# An Arginine Among Aliphatics: A Small Binder on a GSKIP Domain

The most distinctive residue of this site is an arginine, the only positively charged side chain on strands that otherwise offer mostly aliphatic surface. It belongs to the GSKIP domain-containing protein of Aureobasidium, and the binder is a minibinder of 68 residues.

Target sequence: MTYEPPEGTVLPTNTFASDLAEISGIRDQILANGFALFPDRSTIEVIVMSAEFPETGWYGARLVDISDRHLLLGRQFAQAVPEALGQLLQETCDAIRDSYLLQNYRSLYPSLT

Starting binder sequence: SLDLLLDLIAEFAEEGINVMAFIPVESEEAAEEAIRKVLEKLSKYRVIVYIYNKATGQVYRYNRRKLQ

Structure prediction before any mutation:
Amino acid sequence: MTYEPPEGTVLPTNTFASDLAEISGIRDQILANGFALFPDRSTIEVIVMSAEFPETGWYGARLVDISDRHLLLGRQFAQAVPEALGQLLQETCDAIRDSYLLQNYRSLYPSLT
Amino acid sequence: SLDLLLDLIAEFAEEGINVMAFIPVESEEAAEEAIRKVLEKLSKYRVIVYIYNKATGQVYRYNRRKLQ
């Protein structure tokens, strides 16, 4: 018999421990990329939102600056949290690649600034 | 900071957006602090929060569907 804890309480669990380690690792890499992309922002965080009630399952991962509540990256949804985070990670990797290309262009042609 | 994150989660919840949050912490003391703040700031909202102690692997789950 599975026991569901009472609502409004915080209880220890180990049911998703391996999934949470994976989620935490993906989140940590997203944050590292986010700080590289937005070095002037000190309060970047990753959040996961649900487009429907959570047990029916569309999840969207977003990179936000929590100090001004600004969405920095993240547009997609997935049916699982690790997939949603993977999509956001890919967006940050793509943005870093594009940022390095632009920065190298400006370094070669500073008069175009 | 944790306070700013929880305030943002509460703001989304007030707008009807379902939020699932993952809060990694580095120690049991930080986990206890995070638990207390979640209960203080999010108790009136429909949210799911996992607090993950990276040092021990212990997970804490807060689940709030709806209060009367």
């Amino acid at each position: 018999m599975t026991y569901e804890p009472p609502e409004g309480t915080v209880l220890p669990t180990n049911t998703f421990a391996s999934d949470l380690a994976e989620i935490s690792g993906i989140r940590d890499q997203i944050l590292a990329n986010g700080f590289a992309l937005f070095p002037d922002r000190s309060t970047i965080e990753v959040i996961v939102m649900s487009a429907e009630f959570p047990e029916t399952g569309w999840y969207g991962a977003r990179l936000v600056d929590i100090s001004d509540r600004h969405l920095l990256l993240g547009r997609q949804f997935a049916q699982a949290v690790p997939e949603a985070l993977g999509q956001l990670l890919q967006e940050t990797c793509d943005a870093i690649r594009d940022s390095y290309l632009l920065q190298n262009y400006r370094s070669l042609y500073p008069s175009l600034t | 900071s944790l306070d700013l994150l929880l305030d943002l989660i509460a703001e989304f919840a007030e707008e009807g957006i379902n939020v699932m949050a993952f809060i990694p912490v580095e120690s049991e003391e930080a986990a206890e602090e995070a638990i207390r703040k979640v209960l203080e700031k999010l108790s009136k909202y429909r949210v799911i929060v996992y607090i993950y102690n990276k040092a021990t692997g212990q997970v804490y789950r807060y689940n709030r569907r709806k209060l009367q």

The arginine is Arg69 of the target. Near it in the sequence lie Val64 and Ile66, and another strand supplies Ile47, Val48 and Met49. The edge residues Thr9, Val10 and Leu11 offer backbone as well as side chains. A helix adds Leu20, Ile23 and Arg27, while Glu7, Glu52 and Glu55 place negative charge in the loops.

The binder has two helices and three strands. Every structure and every effect described here is computed with a structure prediction model; none is measured. Each variant is compared with the template, meaning the best design so far. The starting design is the first template, and its predicted placement on the target is too uncertain for contacts to be assigned.

## 1. Asn18 to Gln, Ile48 to Arg, Asn63 to Leu

The three changes fall on binder strands 1, 2 and 3. Gln lengthens a polar side chain, Arg replaces a greasy one with a charge, and Leu does the reverse of that at a polar position. The old residues have no assignable contacts.

When the three changes are modeled together, the complex with the target is predicted to be unaffected, and the template stays. The new residues have no dependable contacts either, so the result cannot be explained residue by residue.

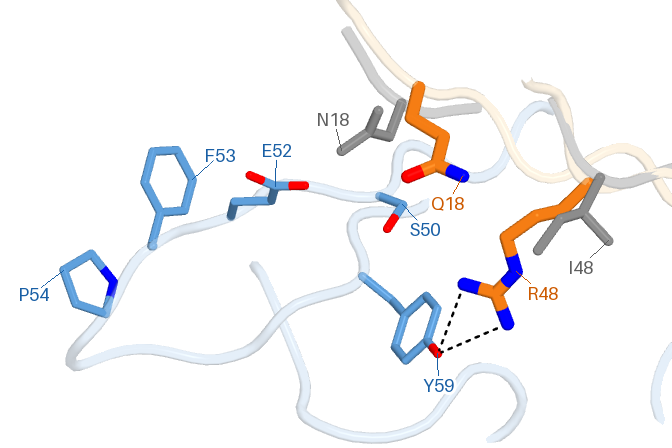
Asn18 to Gln and Ile48 to Arg beside target residues Ser50, Glu52, Phe53, Pro54 and Tyr59, with old side chains gray, new ones orange and the target blue. Throughout, dashed lines are the polar contacts of just the one model drawn; only those that persist from model to model count as bonds in the text.

## 2. Leu8 to Met, Gln58 to Tyr, Arg64 to His

Leu8 sits on helix 1, Gln58 on strand 3 and Arg64 in the loop after it. Met keeps position 8 hydrophobic, Tyr brings an aromatic ring, and His shortens a basic side chain. What the old residues touch is still unresolved.

When these changes are introduced into the template, binding to the target is predicted to be left essentially unchanged. The template is retained. The pose remains unsettled, and no contact accounts for the result.

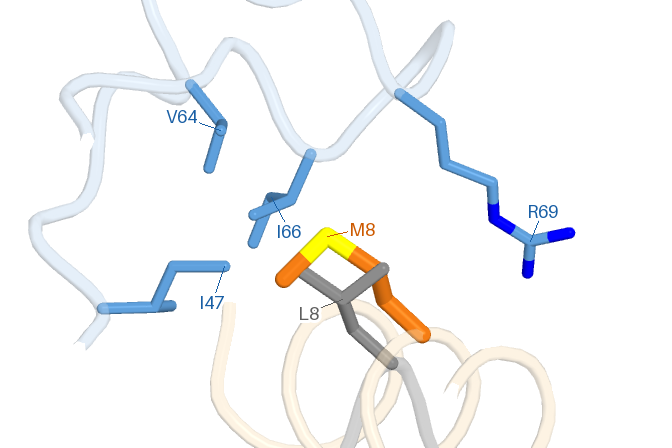
Leu8 to Met beside target residues Ile47, Val64, Ile66 and Arg69.

## 3. Leu4 to Ile, Phe22 to Pro, Arg46 to Asp

Here a helix 1 leucine becomes its isomer, a strand 1 phenylalanine becomes proline, and a loop arginine has its charge reversed. Again, the old contacts cannot be read.

Carrying these changes, the complex with the target is predicted to be less stable than the template, which is kept. No new contacts can be assigned. Proline's lack of a backbone N-H may disturb strand 1, but the three changes are not separated.

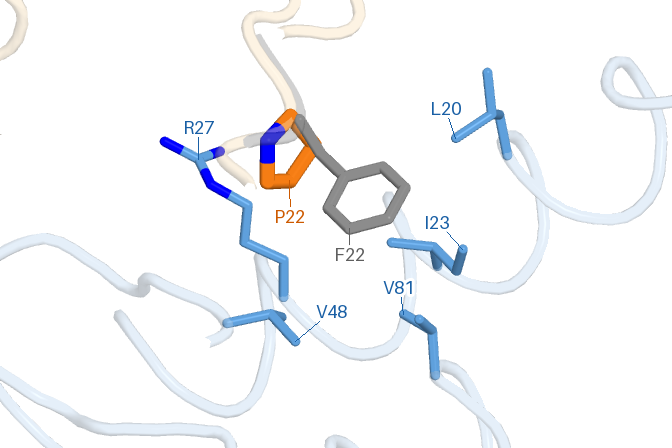
Phe22 to Pro beside target residues Leu20, Ile23, Arg27, Val48 and Val81.

## 4. Phe12 to Tyr, Asn18 to Lys, Val59 to Ala

Phe12 is on helix 1, Asn18 on strand 1 and Val59 on strand 3. The changes add a hydroxyl to a ring, give a polar position a positive charge, and trim a branched side chain. The old residues have no reliable contacts.

When the three changes are modeled together, the complex with the target is predicted to be stabilized, and this variant becomes the template. Its contacts can now be read: Tyr12 packs against target Ile47, Lys18 pairs backbone to backbone with Ser50, and Ala59 does the same with Thr13. The credit belongs to the set, since nothing here isolates one change.

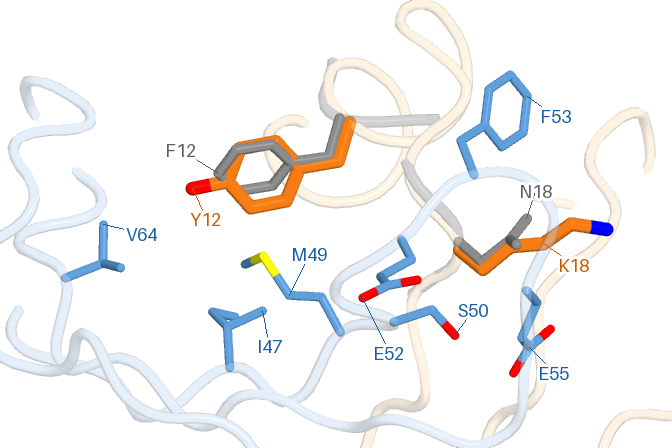
Asn18 to Lys and Phe12 to Tyr beside target residues Ile47, Met49, Ser50, Glu52, Phe53, Glu55 and Val64.

## 5. Tyr12 to Val

This single change tests the helix 1 tyrosine, whose ring lies against target Ile47. Valine is hydrophobic too, but much smaller and not aromatic.

When Tyr12 to Val is introduced into the template, binding to the target is predicted to be weakened, so Tyr12 stays. Val12 has no trustworthy contacts. The likely reason is lost size: valine offers Ile47 far less surface than a tyrosine ring.

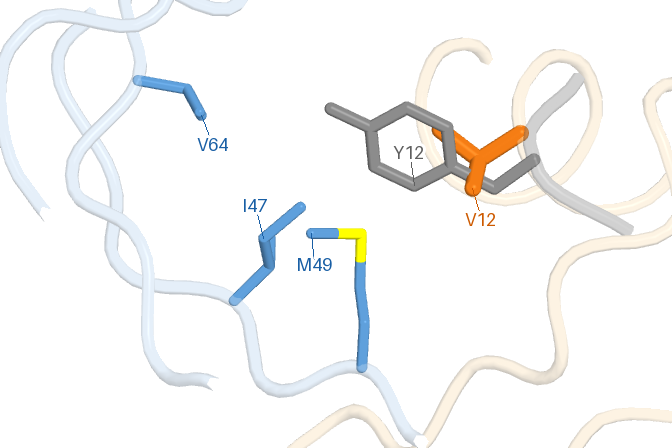
Tyr12 to Val beside target residues Ile47, Met49 and Val64.

## 6. Phe22 to Leu, Ile35 to Met, Ala59 to Val

In the template, Phe22 on strand 1 fills a greasy pocket formed by target Leu20, Ile23, Val48 and Val81. Ile35 on helix 2 packs on Val10, and Ala59 keeps its backbone bond with Thr13. The variant replaces them with leucine, methionine and valine.

Carrying these changes, the complex with the target is predicted to be less stable than the template, which remains in place. The new residues cannot be placed with confidence. Loss of the aromatic ring from the pocket is a plausible contributor, though the other two changes may share the blame.

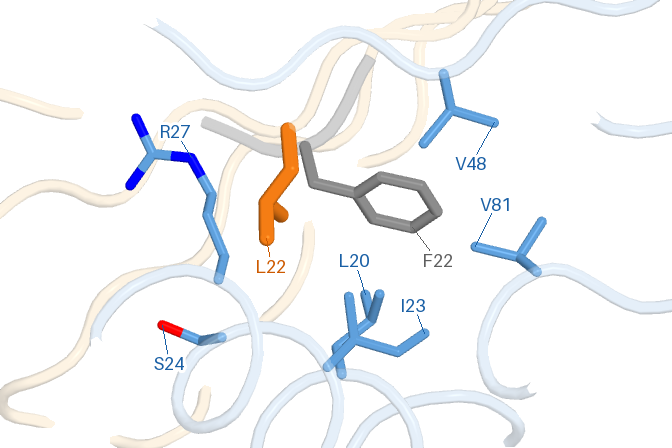
Phe22 to Leu beside target residues Leu20, Ile23, Ser24, Arg27, Val48 and Val81.

## 7. Asn63 to Glu

Asn63, on strand 3, bonds through its backbone to the backbones of target Gly8 and Thr9. Glutamate adds a negative charge at this position.

When Asn63 to Glu is modeled, the complex with the target is predicted to be unaffected, and the template stays. Glu63 keeps the bond with Thr9 but not the one with Gly8, which binder Ser43 now makes. Met20 gains packing on Val48, and Arg65 a backbone bond with Glu7. The old contacts run through the backbone, which probably explains the tolerance for a new side chain.

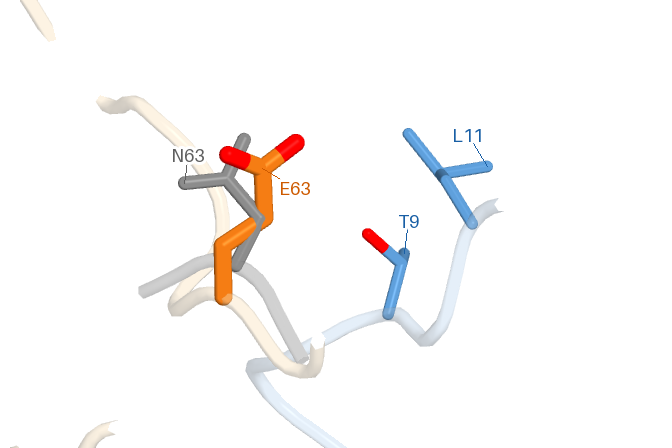
Asn63 to Glu beside target residues Thr9 and Leu11.

## 8. Leu8 to Pro, Glu11 to Trp, Gly16 to Tyr

Two of these positions face the target from helix 1. Leu8 packs on Ile47, Ile66 and Arg69, while Glu11 packs on Arg69 and forms a salt bridge with it. Gly16, in the following loop, has no lasting contact.

When the three changes are introduced into the template, binding to the target is predicted to be weakened, and the template is kept. The contacts of the new residues are unresolved. Tryptophan cannot replace glutamate's charge opposite Arg69, which may be part of the cause, but proline and tyrosine arrive at the same time.

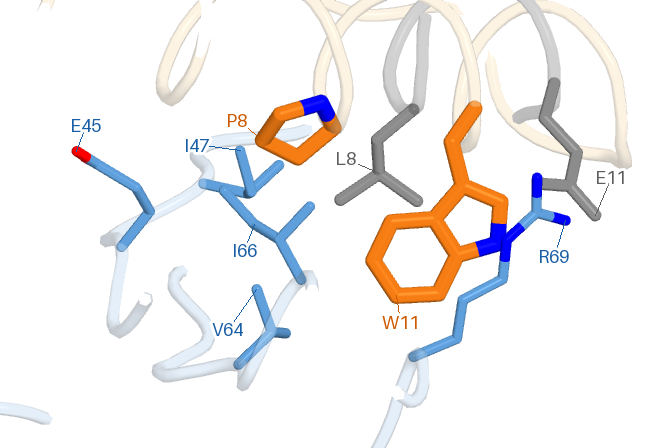
Leu8 to Pro and Glu11 to Trp beside target residues Glu45, Ile47, Val64, Ile66 and Arg69.

## 9. Ala59 to Leu, Arg61 to Leu, Arg64 to Gln

On strand 3, Ala59 bonds backbone to backbone with target Thr13. Arg61 does so with Leu11 and also packs on Thr13. Arg64, in the next loop, has no steady partner.

Carrying these changes, the complex with the target is predicted to be less stable than the template, which is not replaced. None of the new residues has a dependable contact. Two positive charges are lost beside a target with acidic loops, which may matter, but the larger residue at 59 cannot be ruled out.

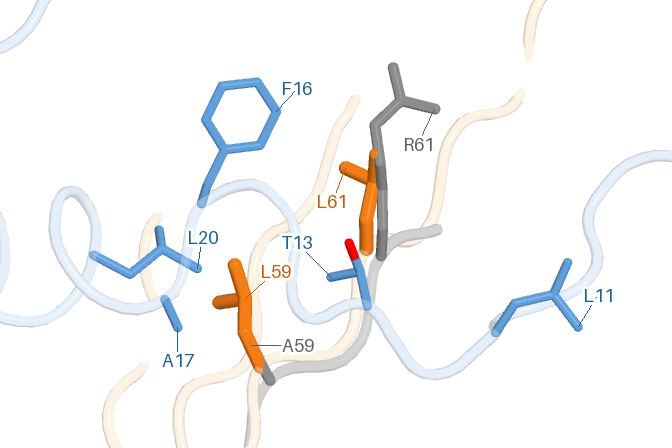
Arg61 to Leu and Ala59 to Leu, with the variant laid onto the earlier design's pose, beside target residues Leu11, Thr13, Phe16, Ala17 and Leu20.

## 10. Arg65 to His

Arg65 lies in the loop after strand 3 and only grazes target Glu7. Histidine is shorter and carries an aromatic ring.

When Arg65 to His is modeled, the complex with the target is predicted to be unaffected, and the template stays. His65 packs more firmly on Glu7, and Met20 gains Val48, but Tyr50 loses its packing on Phe16. These shifts may simply offset one another.

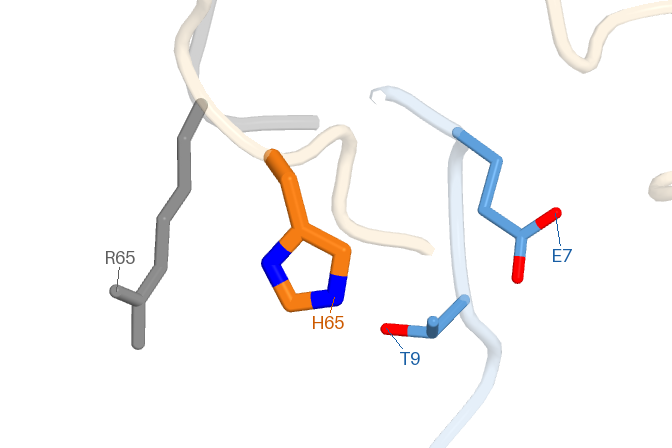
Arg65 to His, with the old binder laid onto the new pose, beside target residues Glu7 and Thr9.

## 11. Asp7 to Lys, Tyr12 to Phe, Phe22 to Met

Asp7, on helix 1, has no lasting contact. Tyr12 lies against target Ile47, and Phe22 occupies the pocket of Leu20, Ile23, Val48 and Val81. The changes reverse a charge, remove a hydroxyl and exchange a ring for a flexible chain.

When these changes are introduced into the template, binding to the target is predicted to be weakened, and the template is kept. The new residues make no contacts that can be trusted. Methionine lacks the ring that fills the pocket, a possible reason, but the three effects remain entangled.

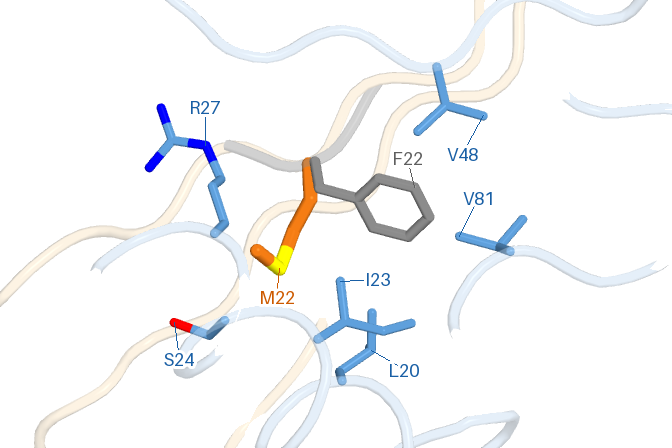
Phe22 to Met beside target residues Leu20, Ile23, Ser24, Arg27, Val48 and Val81.

## 12. Met20 to Ile

Met20, on strand 1, pairs backbone to backbone with target Val48 and packs its side chain on Tyr59. Isoleucine is also hydrophobic, but more compact.

Carrying Met20 to Ile, the complex with the target is predicted to be more stable than the template, and Ile20 is carried forward. The backbone bond stays, and the side chain now packs on Val48, Phe53 and Tyr59. Nearby, Val19 gains Ile47. A compact greasy residue probably suits this hydrophobic patch.

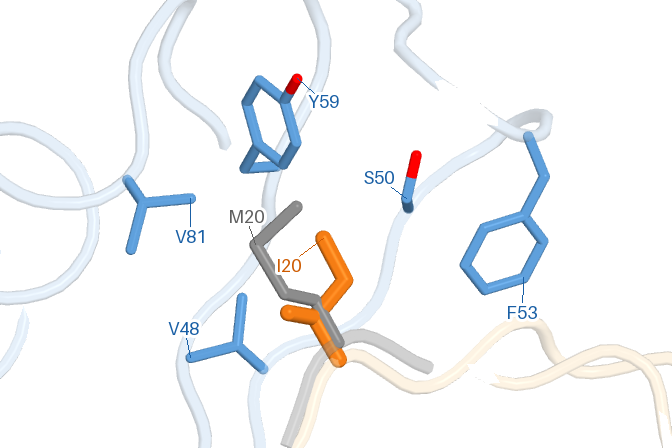
Met20 to Ile beside target residues Val48, Ser50, Phe53, Tyr59 and Val81.

## 13. Val47 to Ala

Val47 sits in the loop before strand 2 and just brushes target Phe53. Alanine leaves less side chain to reach it.

When Val47 to Ala is modeled, the complex with the target is predicted to be stabilized, and this variant becomes the template. Ala47 itself has no steady contact. Elsewhere, Phe22 gains a backbone bond to Arg27, Arg46 a salt bridge with Glu52, and Asn63 a backbone bond with Gly8. Lys18 and Ile48 lose Phe53, and Phe22 loses Val48. With gains and losses mixed, the contacts do not settle the cause.

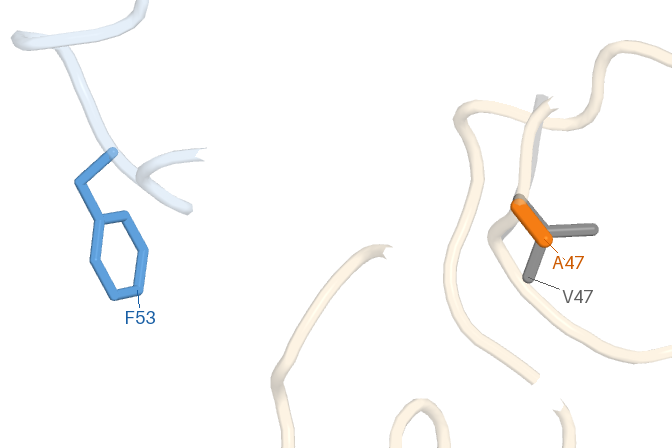
Val47 to Ala beside target residue Phe53.

## 14. Ile20 to Lys

Ile20 now pairs through its backbone with target Val48 and packs on Val48 and Tyr59. Lysine places a positive charge on the same strand position.

When Ile20 to Lys is introduced into the template, binding to the target is predicted to be greatly weakened, and Ile20 stays. The backbone bond survives, but the side-chain packing is gone, even though Phe22 regains Val48. A charged side chain is probably a poor match for this greasy patch.

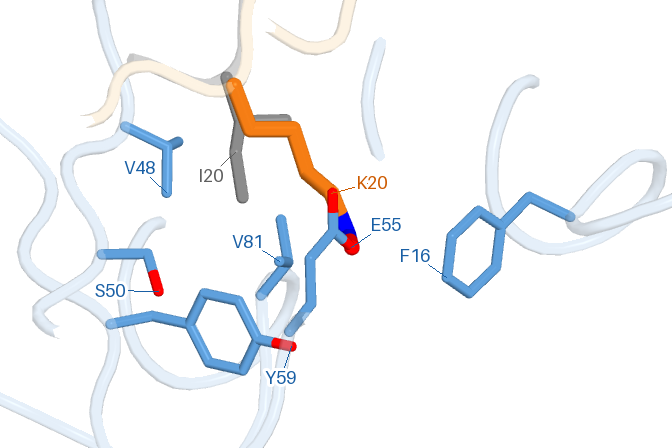
Ile20 to Lys beside target residues Phe16, Val48, Ser50, Glu55, Tyr59 and Val81.

## 15. Leu4 to Lys, Glu11 to Asp, Tyr52 to Leu

On helix 1, Leu4 packs on target Ile66, and Glu11 both packs on and pairs with Arg69. Tyr52, on strand 2, packs on Leu20, Ala21 and Ser24.

Carrying these changes, the complex with the target is predicted to be more stable than the template, and all three are carried forward. Lys4 still packs on Ile66, and Asp11 keeps the salt bridge, while Leu52 only skims Leu20 and Ser24. Ser43 gains Glu7 and Gly8, and Tyr62 gains Thr9; Phe22 loses Leu20, Arg61 loses Thr13, and Asn63 loses Gly8. Retained charge opposite Arg69 fits the result, but no single change can claim it.

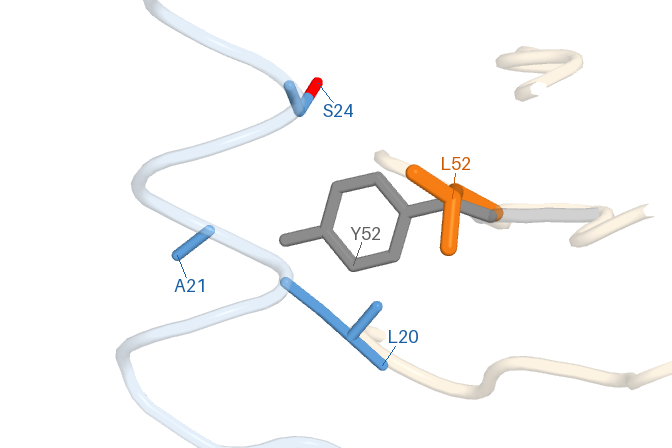
Tyr52 to Leu beside target residues Leu20, Ala21 and Ser24.

## 16. Lys4 to Phe, Lys18 to Tyr, Gly57 to Trp

Lys4 packs on target Ile66. Lys18 bonds with Ser50 through its backbone and packs on it, and Gly57, on strand 3, lightly touches Phe16. All three positions receive aromatic residues.

When the three changes are modeled together, the complex with the target is predicted to be destabilized, and the template stays. Yet packing grows: Phe4 reaches Ile66 and Ser67, Tyr18 Ser50 and Phe53, and Trp57 Ala21. Among the losses are Ser43's contacts with Glu7 and Gly8 and the Arg46 salt bridge with Glu52. Those losses may outweigh the added aromatic surface.

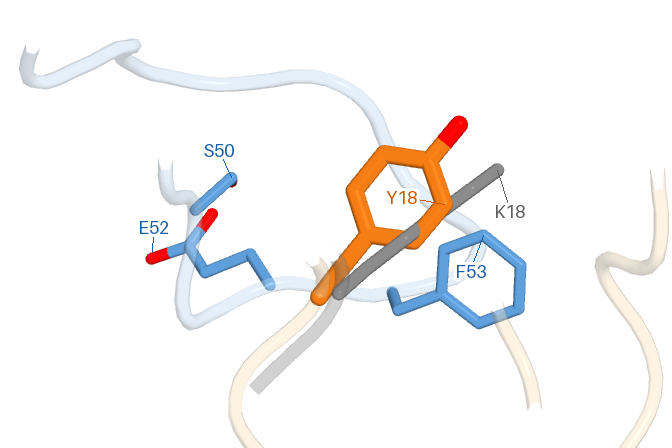
Lys18 to Tyr beside target residues Ser50, Glu52 and Phe53.

## 17. Tyr62 to Ile

Tyr62, on strand 3, packs along target Gly8, Thr9 and Val10. Isoleucine is smaller and has no ring.

When Tyr62 to Ile is introduced into the template, binding to the target is predicted to be weakened, and Tyr62 stays. Ile62 barely reaches Thr9 and Val10. Leu39 also loses Thr9, Ser43 its bond with Gly8, and Arg64 its bond to the backbone of Pro6, while Phe22 gains Leu20. Isoleucine is probably too small to cover this edge.

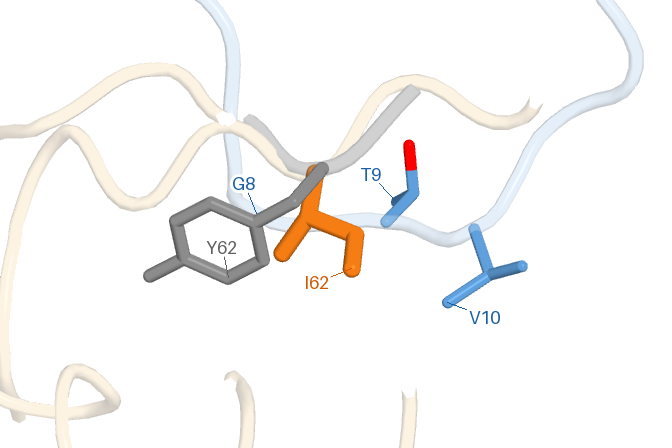
Tyr62 to Ile beside target residues Gly8, Thr9 and Val10.

## The final design

The best design overall is the variant with Lys4, Asp11 and Leu52, which also carries Tyr12, Lys18, Ile20, Ala47 and Ala59 from earlier rounds. It is predicted to bind far better than the starting design, and its modeled interface is confident.

Final binder sequence: SLDKLLDLIADYAEEGIKVIAFIPVESEEAAEEAIRKVLEKLSKYRAIVYILNKATGQAYRYNRRKLQ

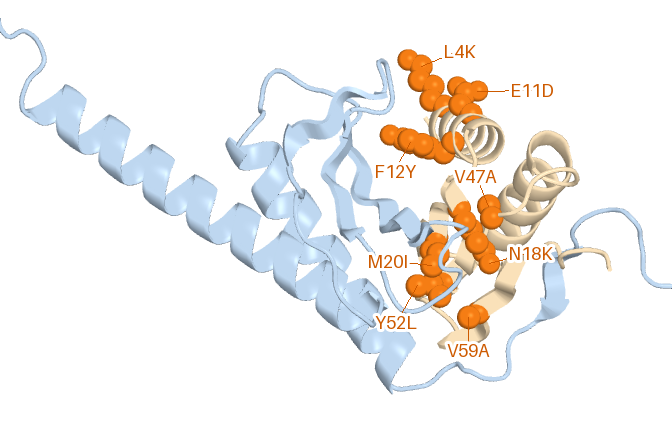
The whole final complex, target pale blue and binder pale orange, with side chains that differ from the starting design shown as orange spheres.

## What this target wants from a binder

The predictions favor a helix 1 that answers both the aliphatic surface and Arg69. Leu5 and Leu8 pack on Ile66, and acidic residues at 11 and 15 pair with Arg69. Position 12 favors tyrosine: valine alone is predicted to weaken binding, while the evidence against phenylalanine comes only from a mixed variant. Lysine is accepted at position 4.

On strand 1, position 20 calls for a compact hydrophobic residue. Isoleucine is predicted to do better than methionine, and lysine is the clearest thing to avoid. Phenylalanine is the safest choice at 22, although proline, leucine and methionine were each tried there only alongside other changes.

On strand 3, Tyr62 should keep its broad ring over Gly8, Thr9 and Val10. Backbone pairing with Thr9, Leu11 and Thr13 supports this edge. Position 63 tolerates glutamate, and alanine at 59 looks preferable to valine or leucine, with the doubt that mixed variants leave.

In the loops, the predictions favor basic residues near target acids, as with Arg46 and Glu52 or Lys54 and Asp28. They also caution against judging a change by its own contacts alone: trimming Val47 is predicted to help, while adding three aromatic residues at once is predicted to hurt.